Mutating an antibody Fv against alanyl-tRNA synthetase

Target, from the Granulicella aggregans enzyme (possibly a single domain): MTDTRLTFTSQVTDIRLESRSGLAARWQIALEHTLFTSASSTGTLLAIAPSGARLEVPVLGVVEEDGTVWHIVDKPLTDGTEVTGTLAEFLA

Starting Fv: VH: EVQLVESGGGLVQPGGSLRLSCAASGFTLSDYVIHWVRQAPGKGLEWVASILSSTGRTSYADSVKGRFTISADTSKNTAYLQMNSLRAEDTAVYYCARLRVVTFNSPGSADRDYWGQGTLVTVSS VL: DIQMTQSPSSLSASVGDRVTITCRASQSDEYLVVAWYQQKPGKAPKLLIYSDSNLQSGVPSRFSGSRSGTDFTLTISSLQPEDFATYYCQQVSLNSLPTFGQGTKVELK

In silico complex, binder last:
Amino acid sequence: MTDTRLTFTSQVTDIRLESRSGLAARWQIALEHTLFTSASSTGTLLAIAPSGARLEVPVLGVVEEDGTVWHIVDKPLTDGTEVTGTLAEFLA
Amino acid sequence: EVQLVESGGGLVQPGGSLRLSCAASGFTLSDYVIHWVRQAPGKGLEWVASILSSTGRTSYADSVKGRFTISADTSKNTAYLQMNSLRAEDTAVYYCARLRVVTFNSPGSADRDYWGQGTLVTVSS
Amino acid sequence: DIQMTQSPSSLSASVGDRVTITCRASQSDEYLVVAWYQQKPGKAPKLLIYSDSNLQSGVPSRFSGSRSGTDFTLTISSLQPEDFATYYCQQVSLNSLPTFGQGTKVELK
């Protein structure tokens, strides 16, 4: 299995709460642009702060609504957060 | 070999301007957040500004916001600090740095901090 | 922004002493850690400890870091002559600008 995964840079444009179960929560985030699709719906988002600190957030799936791709995550990322997306490798 | 080399310090009158340069070698500057940190004579370290040039994101300490502009020229692998409306309290040694990357919620990679030698800016009548 | 209050501002110690330096963050954050730096006169700072308690490569094992809530501690278990320097904490977080403590000067007595 090769690591030819696609990467892209973007910015968070919106966030909404999907669900809360006990201490766990799921959010959906929208990005300025994205390479995630229903067919390639898992991977990671890497958030980079002004300090240089980074948070890696798994993308657990996507929801496409009215031309917007919502990324399902288990950590909130606020509007304006810069991210680097990496798609999980899927061979056709 | 990773190196950072500052230049452009000197004596300037209050209200004047100065541009500092941070020439990077041994790594691609746009892959990292580059910081400016200053130290007034006999005083502690003060974080001043940072840039991630791949996205153009910049951040500033409140003490310099509106007066200083951090930028980068990726073709020269160099970051800059444009300092305007200089005041006596801006007198300091200015370091540029690539600080150790902290990664939350995933394994980090081996890394370390890299600092330039510093360049002195003196703001005096 | 998160303020880092470092204490003491200076101390005098003898070779072989155990030295403890403390920083306190003004508020807690899920994604906040502290780095510790050493600086000798005329030199750039040098990283000793990252992410609260991890020893940077090449730093002697007599240096250690710890955390309790918003209190962060640098310890030198047995002070050596080369350890006379000024020490700084720095908070590193996802949600605030990276601020330094005021520094602690460790002097030979």

The site covers target residues A47 to E56, two strands joined by a turn at P50 and S51, along with K75 to T78, T81 and E82. Antibody residues always carry HC (heavy chain) or LC (light chain), and unprefixed residues belong to the target. Numbering runs sequentially along each chain. Every structure and outcome here is computed, and none is measured. The starting Fv serves as the first lead.

1. In the HC N105K, LC L94S variant, the predicted bond with the target is far weaker than in the current lead. HC N105, in CDR-H3, touches L55 and hydrogen-bonds to the E56 backbone, while LC L94, in CDR-L3, lies against A53, R54 and L55. The variant cannot be placed reliably, so its contacts are unknown. Losing either grip on this strand could be responsible.

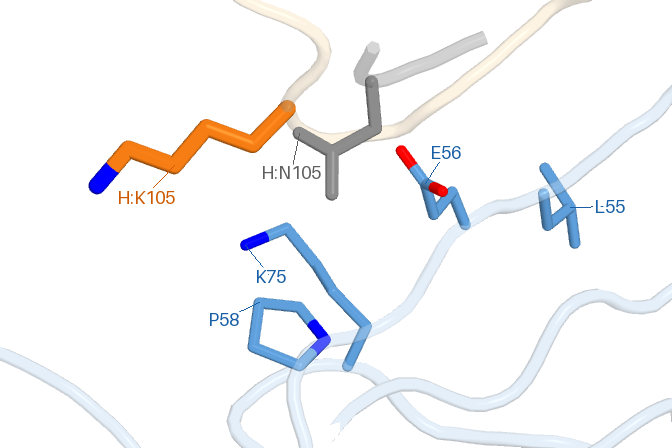
HC N105K near L55, E56, P58 and K75, with the old side chain gray, the new one orange and target residues blue. Each close-up shows one of several predicted models, with close polar atoms joined by dashes; only those that persist from model to model count as bonds in the text.

2. If I had to sum up the prediction for HC F104E with LC L94W, it'd be much worse. No trustworthy complex emerges. HC F104 rests on A53 and pairs backbone to backbone with R54. Glutamate could keep that pairing but offers little nonpolar surface, and tryptophan may be too bulky for the leucine's space.

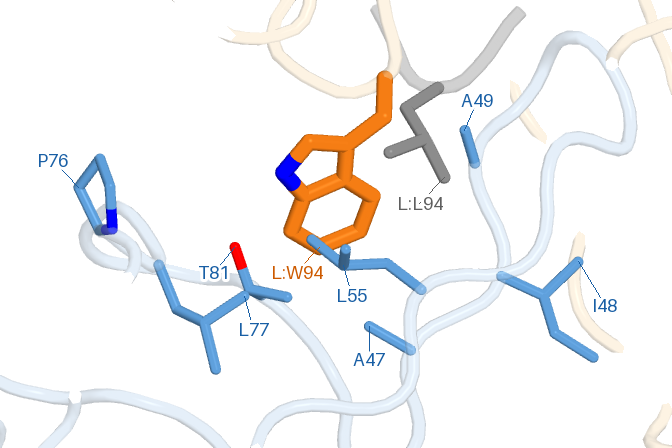
LC L94W among A47, A49, L55 and L77.

3. The HC S50Y, HC V101Y variant is predicted to bind the target far worse. In the lead, HC S50 of CDR-H2 hydrogen-bonds to the P50 backbone and HC V101 touches R54. Two large rings may crowd these close approaches, though the modelled pose is too uncertain to tell.

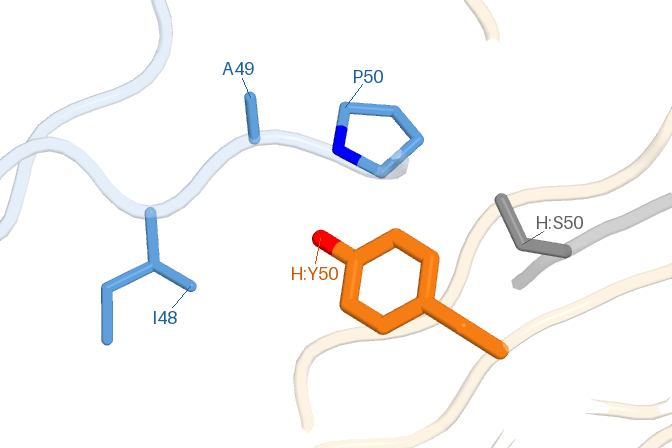
HC S50Y beside I48, A49 and P50.

4. In silico, the affinity of the HC V102T, LC Y31D variant declines sharply, and its placement is unreliable. HC V102 bonds to R54 through its backbone, which threonine can also do. I'd sooner suspect LC Y31D in CDR-L1, which trades a ring lying on hydrophobic L55 for a short, charged group.

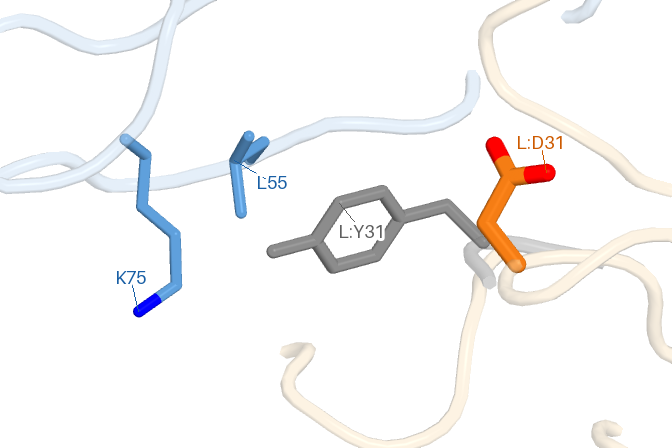
LC Y31D with L55 and K75, the variant laid onto the earlier design's pose.

5. With HC V33H and HC V101S, the modelled bond is about as strong as in the current lead. The histidine, in CDR-H1, keeps the valine's contact with G52 and adds a hydrogen bond to the A49 backbone. The serine gives up R54 and only grazes G52. Gain and loss may cancel, and the lead stays.

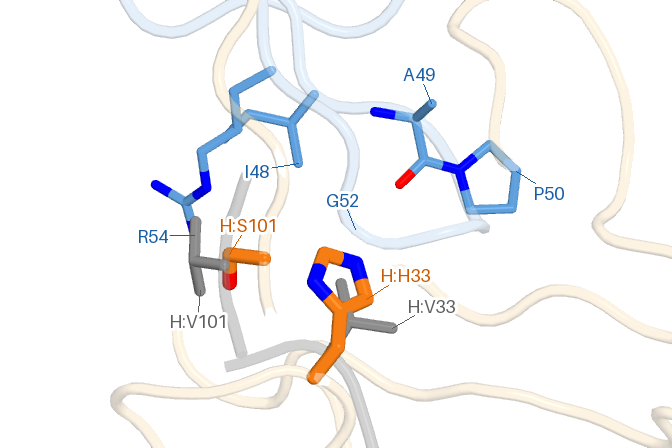
HC V33H and HC V101S near A49, G52 and R54.

6. In a word, the prediction for HC L52F with HC T103D is better. The phenylalanine sits on I48, as the leucine did. The aspartate settles against R54, which the threonine only brushed, while HC F104 loses contact with A53. An acid beside an arginine is a plausible gain, although no salt bridge shows here and neither mutation is tested alone. This becomes the current lead.

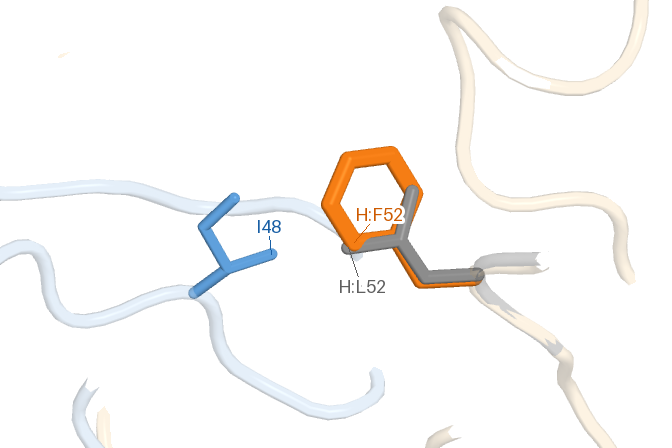
HC L52F against I48, the old binder laid onto the new pose.

7. The HC S59L, HC N105Y variant is expected to bind about as well as the current lead. The leucine extends the serine's P50 contact to S51. The tyrosine drops the E56 backbone bond but spreads across L55 to P58 and K75, and hydrogen-bonds to D74. HC D103 gains a salt bridge with R54 yet comes close to the like-charged E56. Hydrogen bonds from HC S50 to P50 and LC N95 to T78 disappear. The trades seem to even out, and neither mutation is kept.

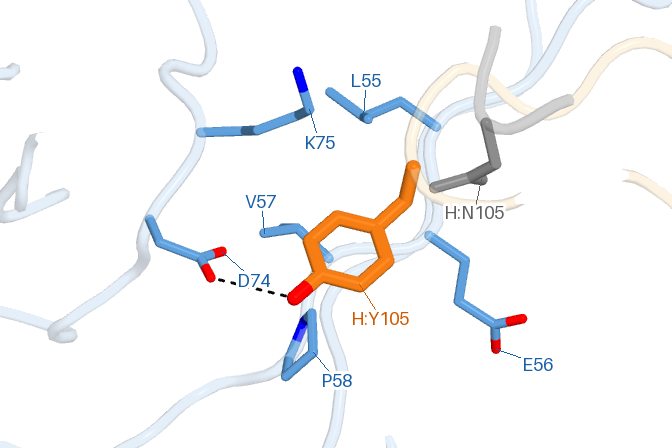
HC N105Y with L55, E56, P58, D74 and K75.

8. For HC N105V with LC L94N, computed affinity falls far below the current lead's. There is no dependable structure to inspect. Valine has no side-chain donor for the E56 backbone, and asparagine puts a polar amide where leucine covered R54 and L55, so either could hurt.

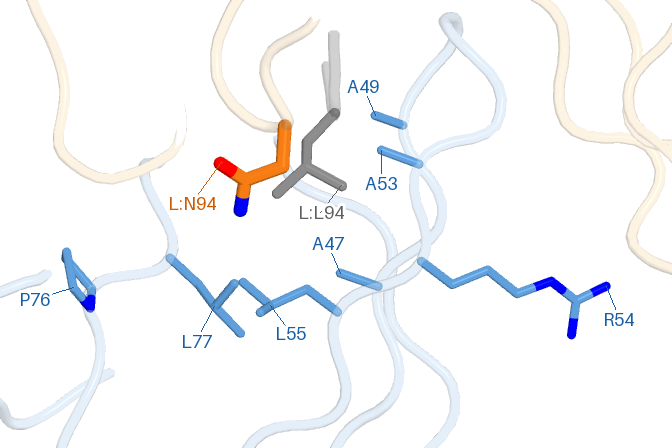
LC L94N near A53, R54, L55 and L77.

9. In the variant with HC S59M, LC Y31T, LC L94D and LC P98N, the predicted bond is much weaker. The original residues touch P50, L55, the R54–L55 stretch and S51, respectively. The complex is too uncertain to read, but the light chain mutations all make nonpolar contact surfaces more polar, which probably suits L55 poorly.

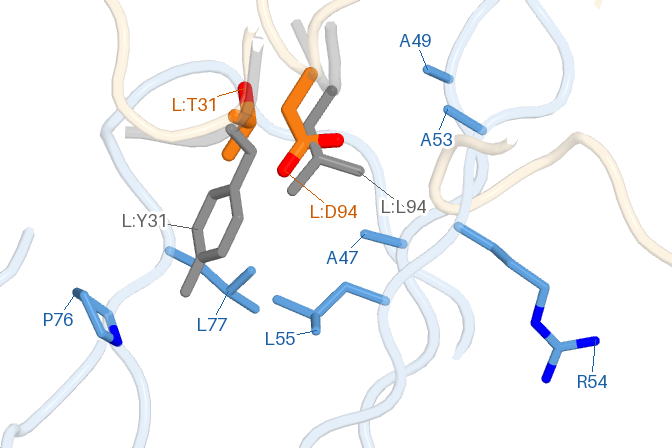
LC L94D and LC Y31T around R54, L55 and P76, the variant laid onto the earlier design's pose.

10. My one-word summary of the prediction for HC F52L, HC V102W, LC Y31F and LC S93T is neutral. The restored leucine still touches I48, and the tryptophan keeps the R54 backbone pairing while losing A53. LC F31 holds L55 and reaches K75 and P76, suggesting that the ring matters more than the tyrosine hydroxyl. LC T93 stays as peripheral as the serine. The lead is unchanged.

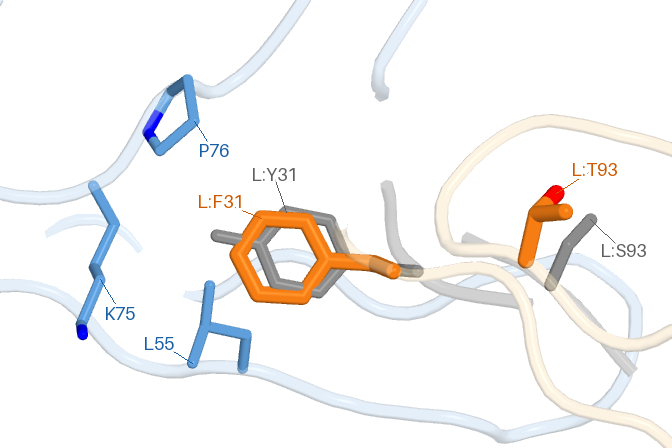
LC Y31F and LC S93T, with L55, K75 and P76 drawn.

11. The LC L94G, LC N95S variant binds the target worse in the model. Glycine abandons R54 and L55 and merely skims A49. The shorter serine loses the asparagine's hydrogen bonds to T78 and T81. LC P98 picks up P50, but that apparently cannot make up for the thinner CDR-L3 contact.

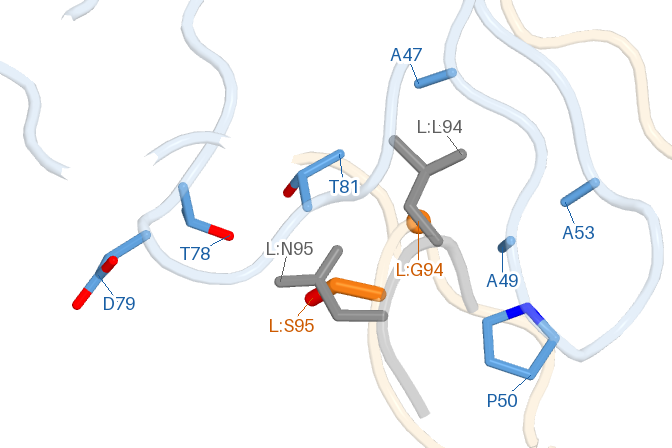
LC L94G and LC N95S near A49, P50, T78 and T81.

12. In silico, affinity declines for the variant with HC S59G, LC E30Q, LC Y31G and LC P98A. The glutamine moves from simple contact with P76 to hydrogen bonds with P76 and T78, and the alanine still touches S51. However, LC G31 leaves L55, HC G59 nearly loses P50, and HC H35 no longer bonds to the S51 backbone. These losses seem to outweigh the new bonds and some added contact around I48 to S51.

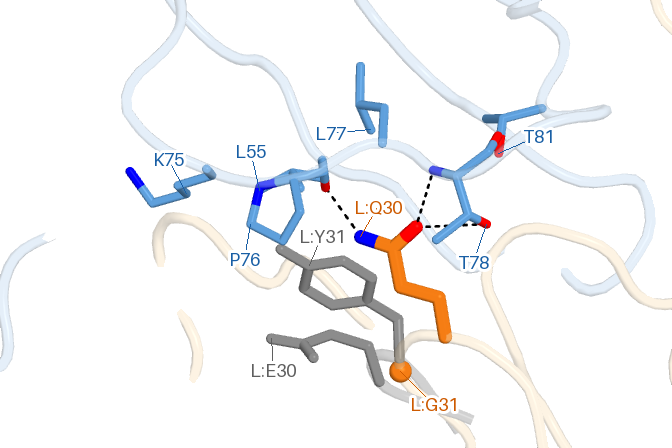
LC E30Q and LC Y31G near L55, P76 and T78.

13. With HC D103I and HC N105L, the predicted bond is far weaker than in the current lead. The isoleucine lies on A53 instead of R54, and the leucine has no lasting contact where the asparagine held E56. HC V101 also leaves R54, and HC R57 loses its bond to the I48 backbone. Despite new contacts elsewhere, CDR-H3 appears to sit less well without these polar side chains.

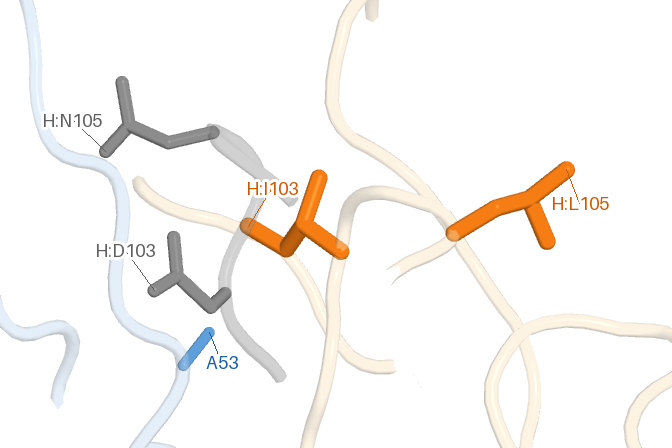
HC D103I and HC N105L with A53, the old binder laid onto the new pose.

14. I'd sum up the computed result for HC F104G with LC L94V as much worse. Both original side chains touch L55 in the lead, and the variant finds no convincing position. Shrinking both probably uncovers L55, and glycine may loosen the backbone that pairs with R54.

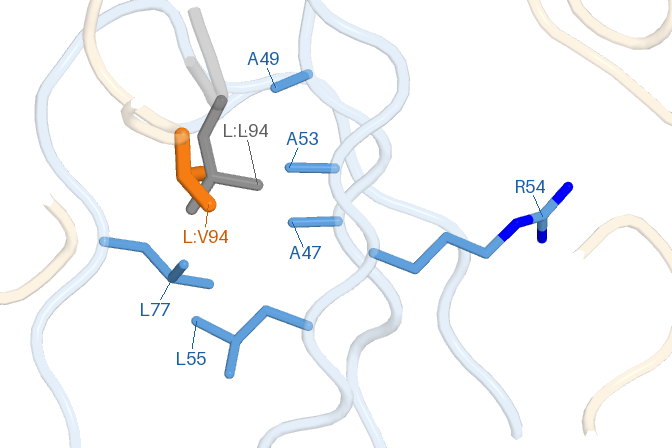
LC L94V near A53, R54, L55 and L77.

15. The LC L94P, LC N95Y variant is predicted to bind about as well as the current lead. Proline keeps L55 but loses R54. Tyrosine gives up the hydrogen bonds to T78 and T81, instead covering L55 and P76 to T78 and bonding to the P76 backbone. The leucine is therefore replaceable here, perhaps because the neighboring ring supplies the missing cover. The lead stays.

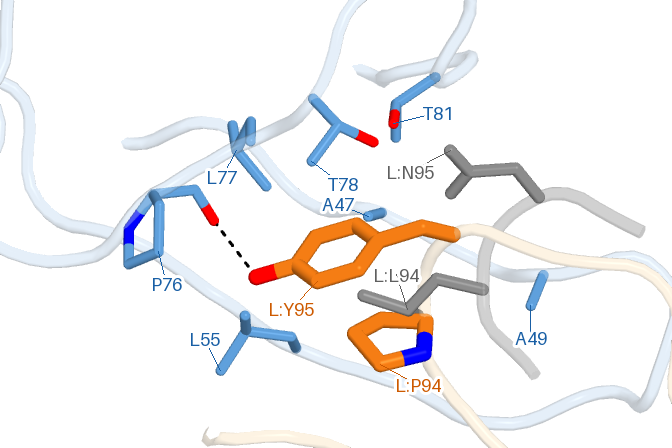
LC L94P and LC N95Y with L55, P76, L77 and T78.

16. For HC V33H, HC A110L, LC E30I and LC N95F together, computed affinity improves over the current lead. LC F95 replaces hydrogen bonds with a ring lying on L77, T78 and T81, and LC I30 puts a nonpolar side chain on P76 in place of a charged one. HC H33 stays on G52, and HC L110 makes no stable contact. LC L94 gains A47, while HC F52 loses I48 and HC R57 loses P50. Better hydrophobic cover of the P76–T78 loop is my inference, but no mutation is isolated. The whole set enters the new lead.

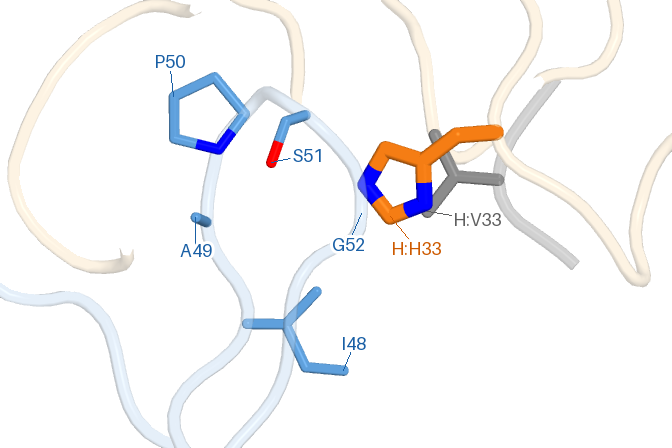
HC V33H beside A49, P50, S51 and G52.

17. In the HC H33V, HC T55I variant, the modelled bond is about as strong as in the current lead. Valine touches G52 just as histidine does. The isoleucine brushes I48, where the threonine had no steady contact, and HC F52 regains I48. This hints that the histidine contributed little to the previous gain. Neither mutation is kept.

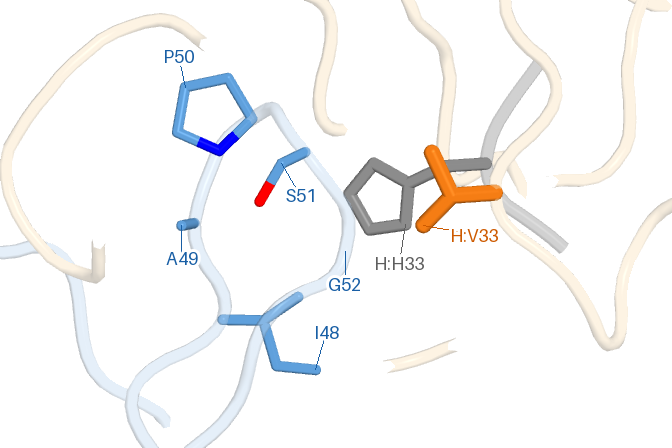
HC H33V near I48, P50, S51 and G52.

18. In a word, HC R100N with LC D29E is predicted to be better. Neither position, in CDR-H3 and CDR-L1 respectively, holds a steady target contact before or after, so the contacts don't explain the gain. An effect on loop shape or overall charge is only a guess. Both mutations are carried forward.

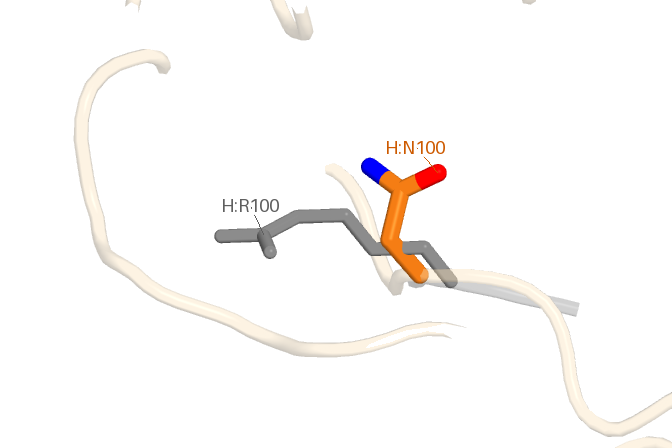
HC R100N, with no target residue close enough to be drawn.

Variant 18 is the best design overall, with a confidently modelled interface and far better predicted binding than the start. It carries HC V33H, HC L52F, HC R100N, HC T103D, HC A110L, LC D29E, LC E30I and LC N95F.

Final Fv: VH: EVQLVESGGGLVQPGGSLRLSCAASGFTLSDYHIHWVRQAPGKGLEWVASIFSSTGRTSYADSVKGRFTISADTSKNTAYLQMNSLRAEDTAVYYCARLNVVDFNSPGSLDRDYWGQGTLVTVSS VL: DIQMTQSPSSLSASVGDRVTITCRASQSEIYLVVAWYQQKPGKAPKLLIYSDSNLQSGVPSRFSGSRSGTDFTLTISSLQPEDFATYYCQQVSLFSLPTFGQGTKVELK

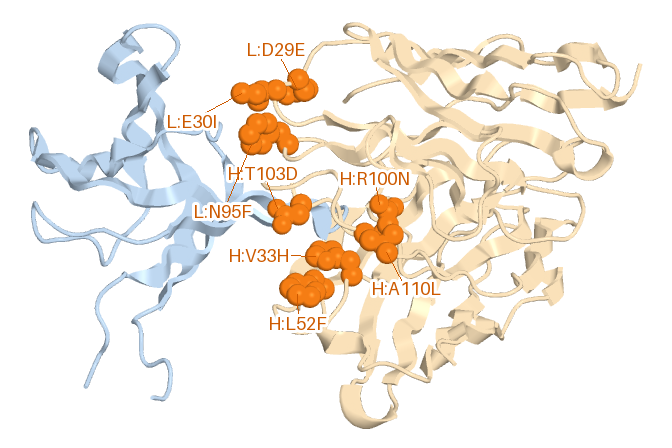
The final complex, target pale blue and binder pale orange, with side chains that differ from the start as orange spheres.

So what does this target want? The predictions favor a CDR-H3 that runs along the R54–E56 strand. HC V102 and HC F104 pair with the R54 backbone, an acidic HC D103 lies beside its side chain, and HC N105 bonds to the E56 backbone. Tyrosine is tolerated at HC 105, where it finds another hydrogen bond.

They also favor nonpolar cover over L55 and the P76–T78 loop: rings at HC 104 and LC 31, leucine at LC 94, and, in the best design, LC I30 and LC F95. At the P50–S51 turn, the small HC S50 and HC H35 supply hydrogen bonds to the target backbone, flanked by LC L97 and LC P98, while HC R57 forms a salt bridge with E82.

The predictions argue against removing the ring at LC 31 or HC 104, putting polar residues or glycine at LC 94, using lysine or aliphatic residues at HC 105, and crowding HC 50 and HC 101 with large rings. Since every variant combines mutations, these preferences are inferred from recurring patterns and a few single examples, and no position is tested alone.